A protein surface studded with lysines and arginines poses an awkward chemical problem: its charged groups are comfortable in water, and a binder must make up for any water it displaces while also fitting the uncharged patches between them. Here that surface belonged to a DUF3489 domain-containing protein, and its partner was an 84-residue minibinder. Every structure and binding outcome below was computed, not measured.

Target sequence: MKLTPSQTLLLNAAASHPQHVLTDFPSNLKGGALIKVLTSLGNEGLIRPHSKGPEGSTRFAITVAGLKAIGIEPPAKPKREGSKQSVLIDLMKRPEGATLPQMVEATGWQAHTVRGCMAGTLKKKLGLTIDSVKESGGERVYRVSPSSSLPTASAKTD

Starting binder: SNSEEEEEEEEQEMQDLKEFKQDVQQVMQMVQEYEDGLLDAEEYKEELGEMLDIWEYMAEMKKNPAIRAYYRQKRAEFKAMLDQ

In the starting model, the binder's first helix met target Gln110 and His112, while its second ran from target Lys84 across Trp109 to Lys125. A short loop joined the two. A script chose the mutations, building each candidate from the best design so far, called the parent.

## Candidate 1

With p.Gln26Leu + p.Glu46His + p.Glu50Pro in place, the binder was predicted to bind far worse. Its Glu50 had hydrogen-bonded to target Ser83 and the backbone of Lys84 and Gln85, and its Gln26 to target Gln110. The variant could not be placed reliably. Proline cannot replace those bonds and tends to disrupt helices, making it a likely, though unproven, culprit.

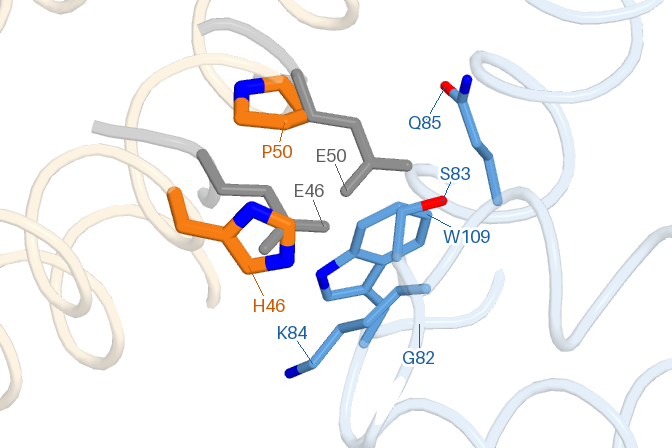
Binder p.Glu50Pro + p.Glu46His near target Ser83, Lys84 and Trp109, with old side chains gray, new ones orange and target residues blue. Dashes in these pictures mark polar contacts in a single prediction; the text counts only contacts that most of the models share.

## Candidate 2

When p.Glu19Arg + p.Asp23Asn + p.Glu43Asp was introduced, predicted binding weakened sharply. Binder Glu19 and Asp23 had both rested against target His112, with Asp23 adding a hydrogen bond, whereas Glu43 had no regular partner. No dependable arrangement emerged, but removing two acids beside that histidine may have hurt.

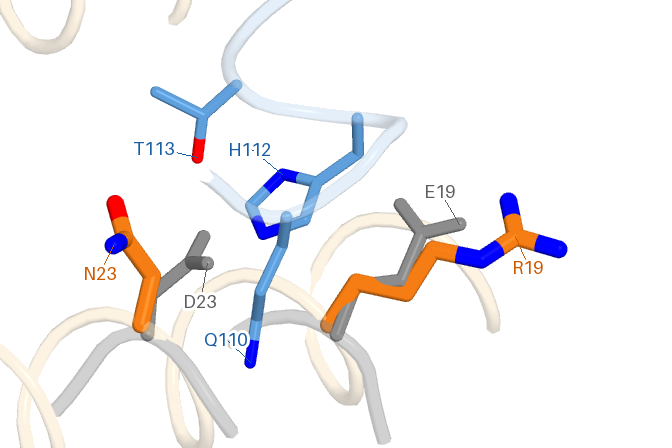
Binder p.Asp23Asn + p.Glu19Arg near target Gln110, His112 and Thr113.

## Candidate 3

Taking on p.Leu39Phe + p.Asp40Thr + p.Tyr57Gln brought a loss of modelled binding. Binder Leu39 had lacked a consistent contact, but Asp40 had formed a salt bridge with target Lys79, and binder Tyr57 had covered target Gly120, Thr121 and Lys125. Losing the charge or the ring could have mattered; the variant's placement was too uncertain to tell.

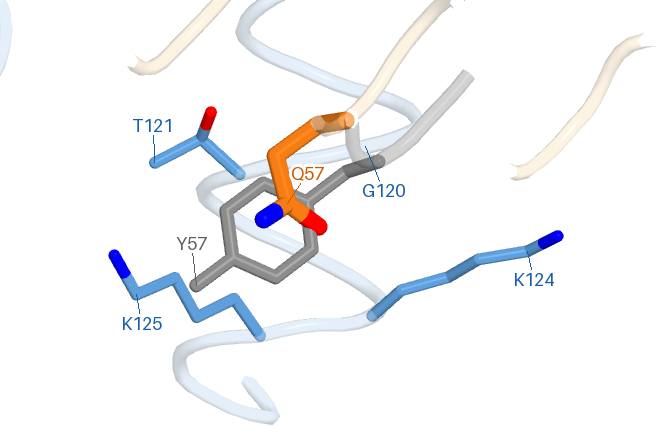
Binder p.Tyr57Gln near target Gly120, Thr121, Lys124 and Lys125.

## Candidate 4

Carrying p.Glu19Gln + p.Glu50Phe + p.Ile54Ser, the binder was expected to bind much worse than the parent, and it found no convincing position. Phenylalanine could not supply the hydrogen bonds of binder Glu50. Small, polar serine probably also filled in poorly for binder Ile54, which had nestled against target Trp109, Thr113 and Cys117.

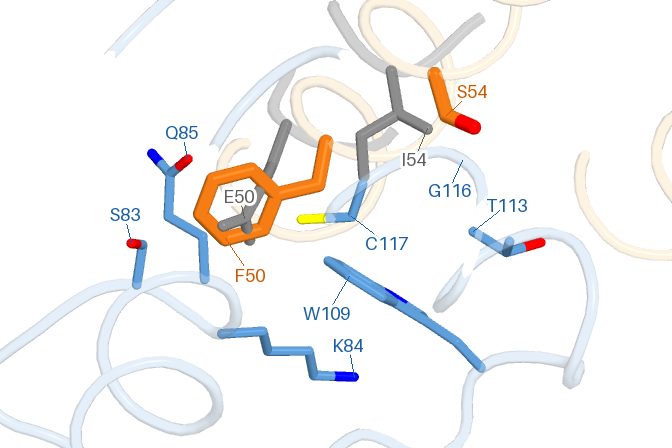
Binder p.Glu50Phe + p.Ile54Ser, overlaid on the parent's pose, near target Lys84, Trp109, Thr113 and Cys117.

## Candidate 5

Here the change was p.Gln22Asn + p.Glu50Lys. Computed binding was greatly diminished, with no trustworthy pose. Binder Gln22 had only grazed target Gln110 and His112, so suspicion fell on the charge reversal beside target Lys84. All three replacements of binder Glu50 had now fared badly, though none was tested alone.

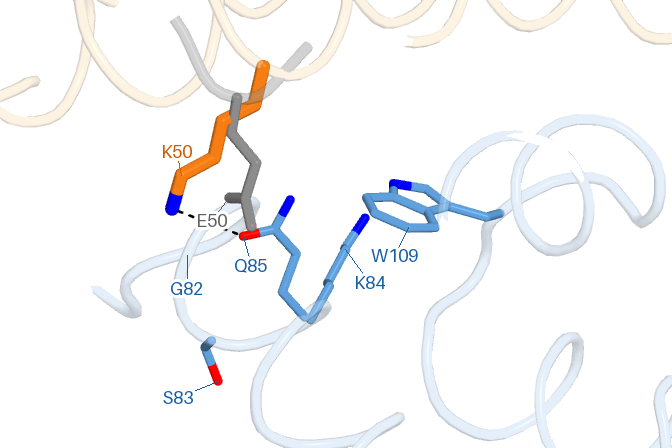
Binder p.Glu50Lys near target Ser83, Lys84, Gln85 and Trp109.

## Candidate 6

Putting p.Leu38Tyr + p.Glu43Tyr on the binder sent predicted binding far up. In the binder's loop, Leu38 had merely brushed target Val64. Tyr38 lay against target His20, Thr63, Val64, Leu67 and Pro75, hydrogen-bonding to His20 and the Ile62 backbone. On the second helix, Tyr43 reached target Pro78, Lys79 and Arg80 from a previously idle position.

The binder shifted, trading some hydrogen bonds elsewhere. The broad rings probably helped by covering unused surface, and this candidate became the parent.

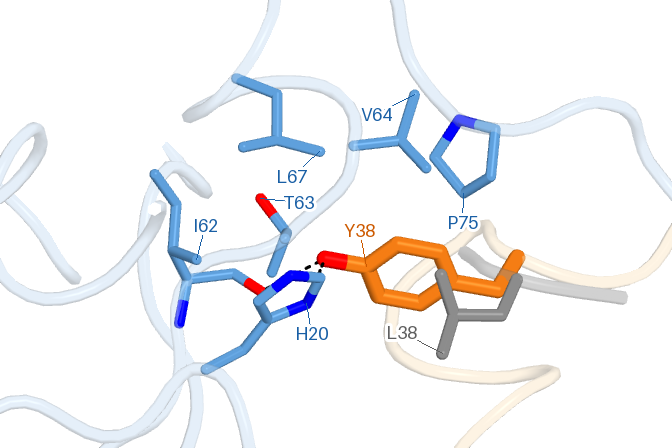
Binder p.Leu38Tyr near target His20, Ile62, Val64 and Pro75, with the old binder overlaid on the new pose.

## Candidate 7

With p.Glu47Lys + p.Ile54Val in place, the binder was predicted to bind much worse. Its Glu47 had formed salt bridges with target Arg80 and Lys84; lysine managed only a hydrogen bond to the target's Gly82 backbone. The shorter Val54 kept target Trp109 and Cys117 but lost Thr113 and Gly116. Both repulsion and thinner packing may have contributed.

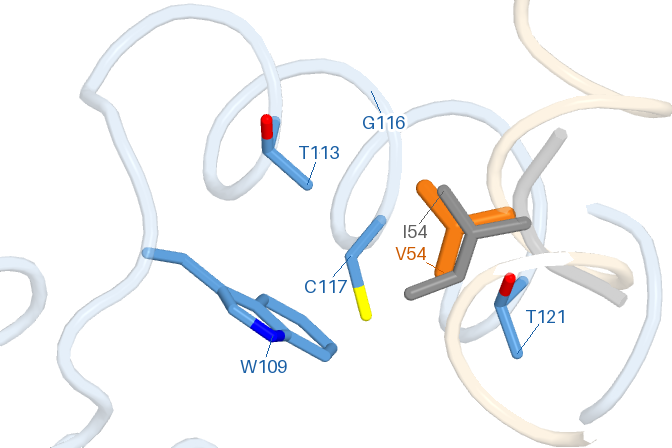
Binder p.Ile54Val near target Trp109, Thr113, Gly116 and Cys117.

## Candidate 8

When p.Glu35Gln + p.Asp53Glu entered the parent, modelled binding improved. Binder Asp53 had scarcely reached target Lys125, but glutamate, one carbon longer, lay against it and formed a salt bridge. That gain plausibly outweighed the bridge lost between binder Glu35 and target Arg48. Both mutations were kept.

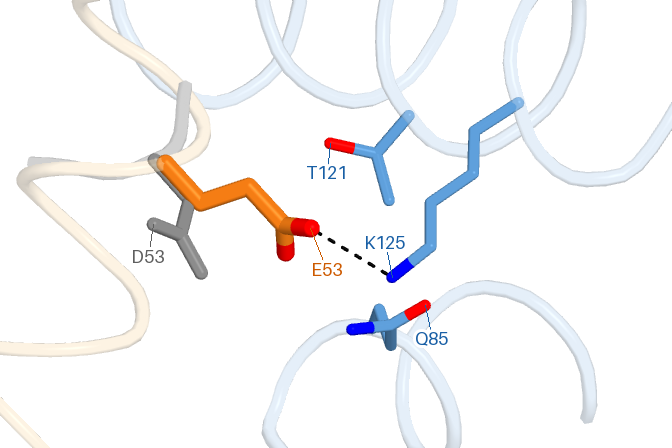
Binder p.Asp53Glu near target Gln85, Thr121 and Lys125.

## Candidate 9

Adopting p.Asp16Asn + p.Gln26Lys cost the binder predicted affinity. Its Asp16 had leaned on target His112, and its Gln26 had hydrogen-bonded to the backbone of target Gly108. Both replacements made only glancing contact. They also made the binder less negative, perhaps a drawback against this basic surface.

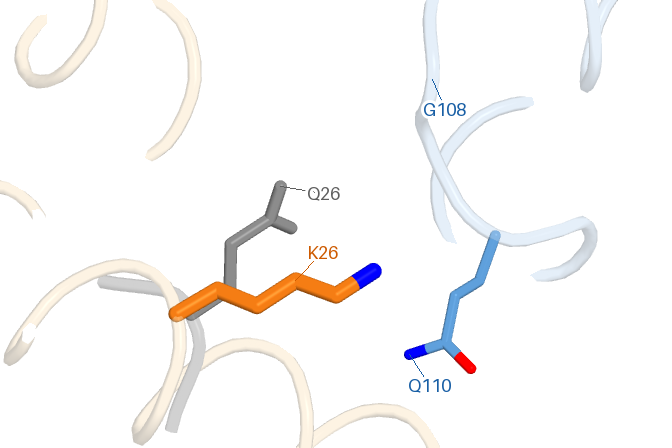
Binder p.Gln26Lys near target Gly108 and Gln110.

## Candidate 10

Carrying p.Ile54Val + p.Met58Glu, the binder was computed to bind far worse than the parent. This time Val54 kept all of isoleucine's partners, and Glu58 retained target His112 and Gly116, even adding a hydrogen bond to the histidine. These local contacts did not explain the drop. Partly burying a charge may have been costly, and distant hydrogen bonds vanished, including that from binder Tyr38 to target His20.

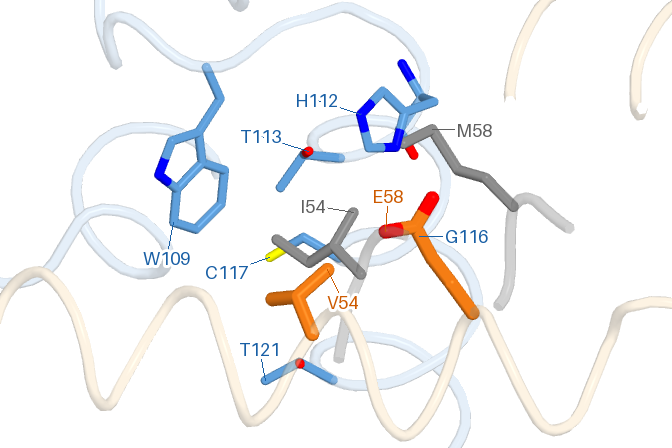
Binder p.Ile54Val + p.Met58Glu near target Trp109, His112, Gly116 and Cys117.

## Candidate 11

Next came p.Tyr38Glu + p.Tyr43Glu. Predicted binding was severely reduced. The tyrosines' extensive packing dwindled to faint touches, from binder Glu38 to target Val64 and from binder Glu43 to target Lys77. Negative charge apparently could not substitute for the pair of rings, even near basic residues.

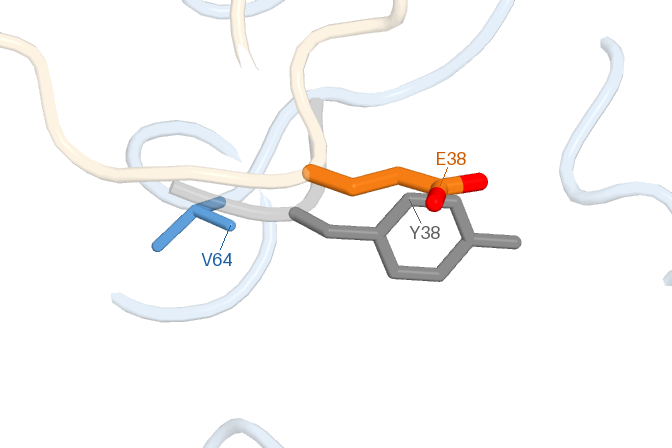
Binder p.Tyr38Glu near target Val64, with the old binder overlaid on the new pose.

## Candidate 12

Placing p.Glu19Ala + p.Gln32Trp + p.Asp36Ala on the binder moved modelled binding up. Trp32 preserved glutamine's contacts with target Pro49 and His50 while spreading onto Arg48 and Ala61. Binder Ala36 gave up a salt bridge to target Arg48, but met Thr63 and kept the backbone hydrogen bond to Val64. Binder Ala19 stayed against target His112, and its backbone bonded to Gln110.

Added packing may have repaid the lost bridge, though no single mutation could be credited. All three were carried forward.

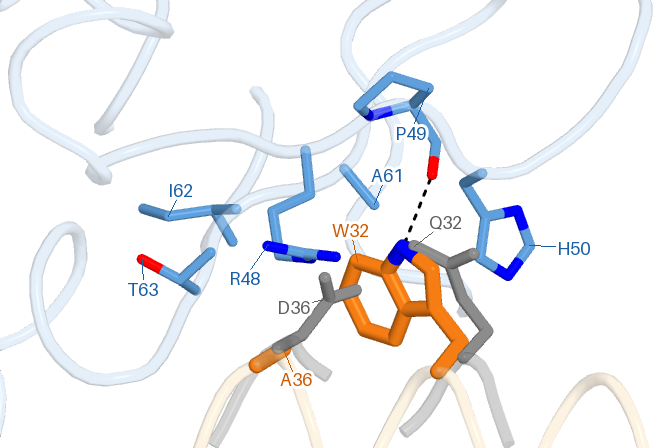
Binder p.Gln32Trp + p.Asp36Ala near target Arg48, His50, Ala61 and Thr63.

## Candidate 13

With p.Asp40Tyr + p.Tyr57Val in place, the binder was expected to bind far worse. Its Tyr40 engaged target Val64 and Pro75, where aspartate had only skimmed Lys77 and Pro78. Binder Val57, however, kept target Gly120 and Lys125 while losing Thr121 and Lys124. The pose moved, and binder Trp32 lost target Arg48 and its bond to Pro49. Either mutation could have disturbed the wider fit.

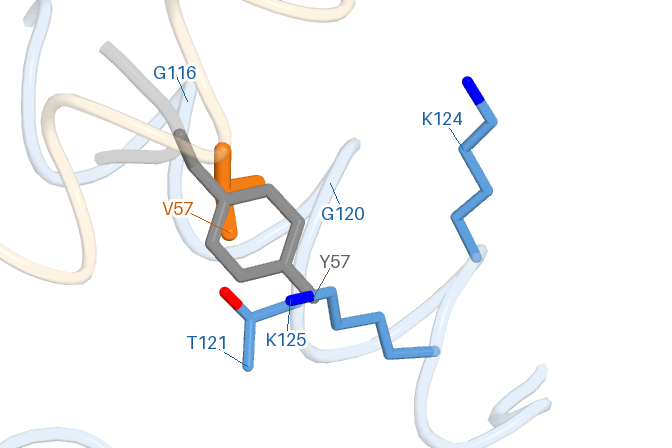
Binder p.Tyr57Val near target Gly120, Thr121, Lys124 and Lys125.

## Candidate 14

When p.Glu46Gln + p.Glu56Phe was introduced, predicted binding was essentially unchanged, and the parent stayed. Binder position 46 exchanged a salt bridge with target Arg80 for a hydrogen bond to the Gly82 backbone, while binder position 56 had no lasting contact either way. The bridge seemed dispensable, perhaps because binder Glu47 also engaged that arginine.

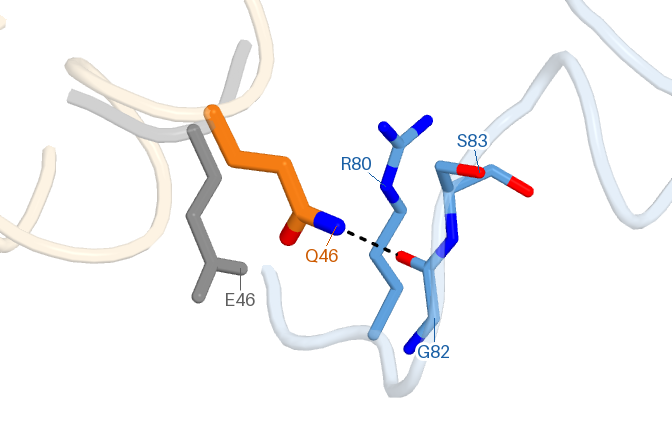
Binder p.Glu46Gln near target Arg80, Gly82 and Ser83.

## Candidate 15

Taking on p.Asp16Asn + p.Leu39Asp + p.Glu46Gln produced a loss of computed binding. Binder position 16 now had no stable contact in either form, and p.Glu46Gln, which again broke the bridge to target Arg80, had just been tolerated. That pointed tentatively to binder Leu39, whose contact with target Pro78 gave way to aspartate's slight brush with Lys77. Binder Tyr43 also lost target Pro78 and Lys79.

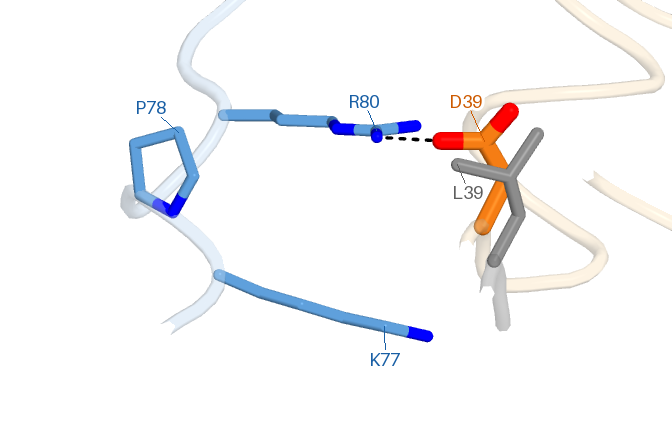
Binder p.Leu39Asp near target Lys77, Pro78 and Arg80.

## What the predictions favored

The best design was candidate 12, predicted to bind far better than the start, with a confidently modelled interface. It combined p.Glu19Ala + p.Gln32Trp + p.Glu35Gln + p.Asp36Ala + p.Leu38Tyr + p.Glu43Tyr + p.Asp53Glu.

Final binder: SNSEEEEEEEEQEMQDLKAFKQDVQQVMQMVWEYQAGYLDAEYYKEELGEMLEIWEYMAEMKKNPAIRAYYRQKRAEFKAMLDQ

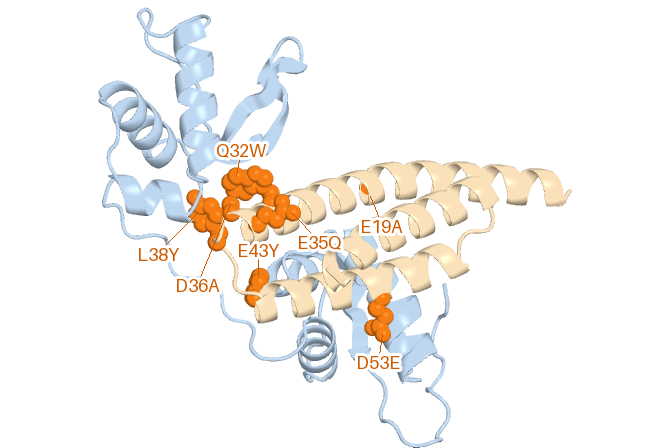
The final complex, with the target pale blue, the binder pale orange and side chains that differ from the start as orange spheres.

The predictions favored aromatic side chains in and around the binder's loop: Tyr38 against target His20 and Val64, Tyr43 along target Pro78 to Arg80, and Trp32 over target Arg48 and His50. Small Ala36 and nonpolar Leu39 accompanied them. On the binder's second helix, hydrophobic Met51, Ile54 and Met58 covered the patch from target Trp109 to Cys117, and the ring of binder Tyr57 spanned target Gly120 to Lys125.

Acids were favored where they reached a partner: binder Asp23 at target His112, binder Glu47 and Glu50 at target Arg80 and Lys84, and binder Glu53 at target Lys125.

Because mutations came in groups, the cautions remain inferences. The models argued against lysine at binder positions 47 and 50, losing Glu50's hydrogen bonds, shrinking Ile54 or Tyr57, and putting acids at packing positions 38, 39, 43 and 58, however positive the target looked.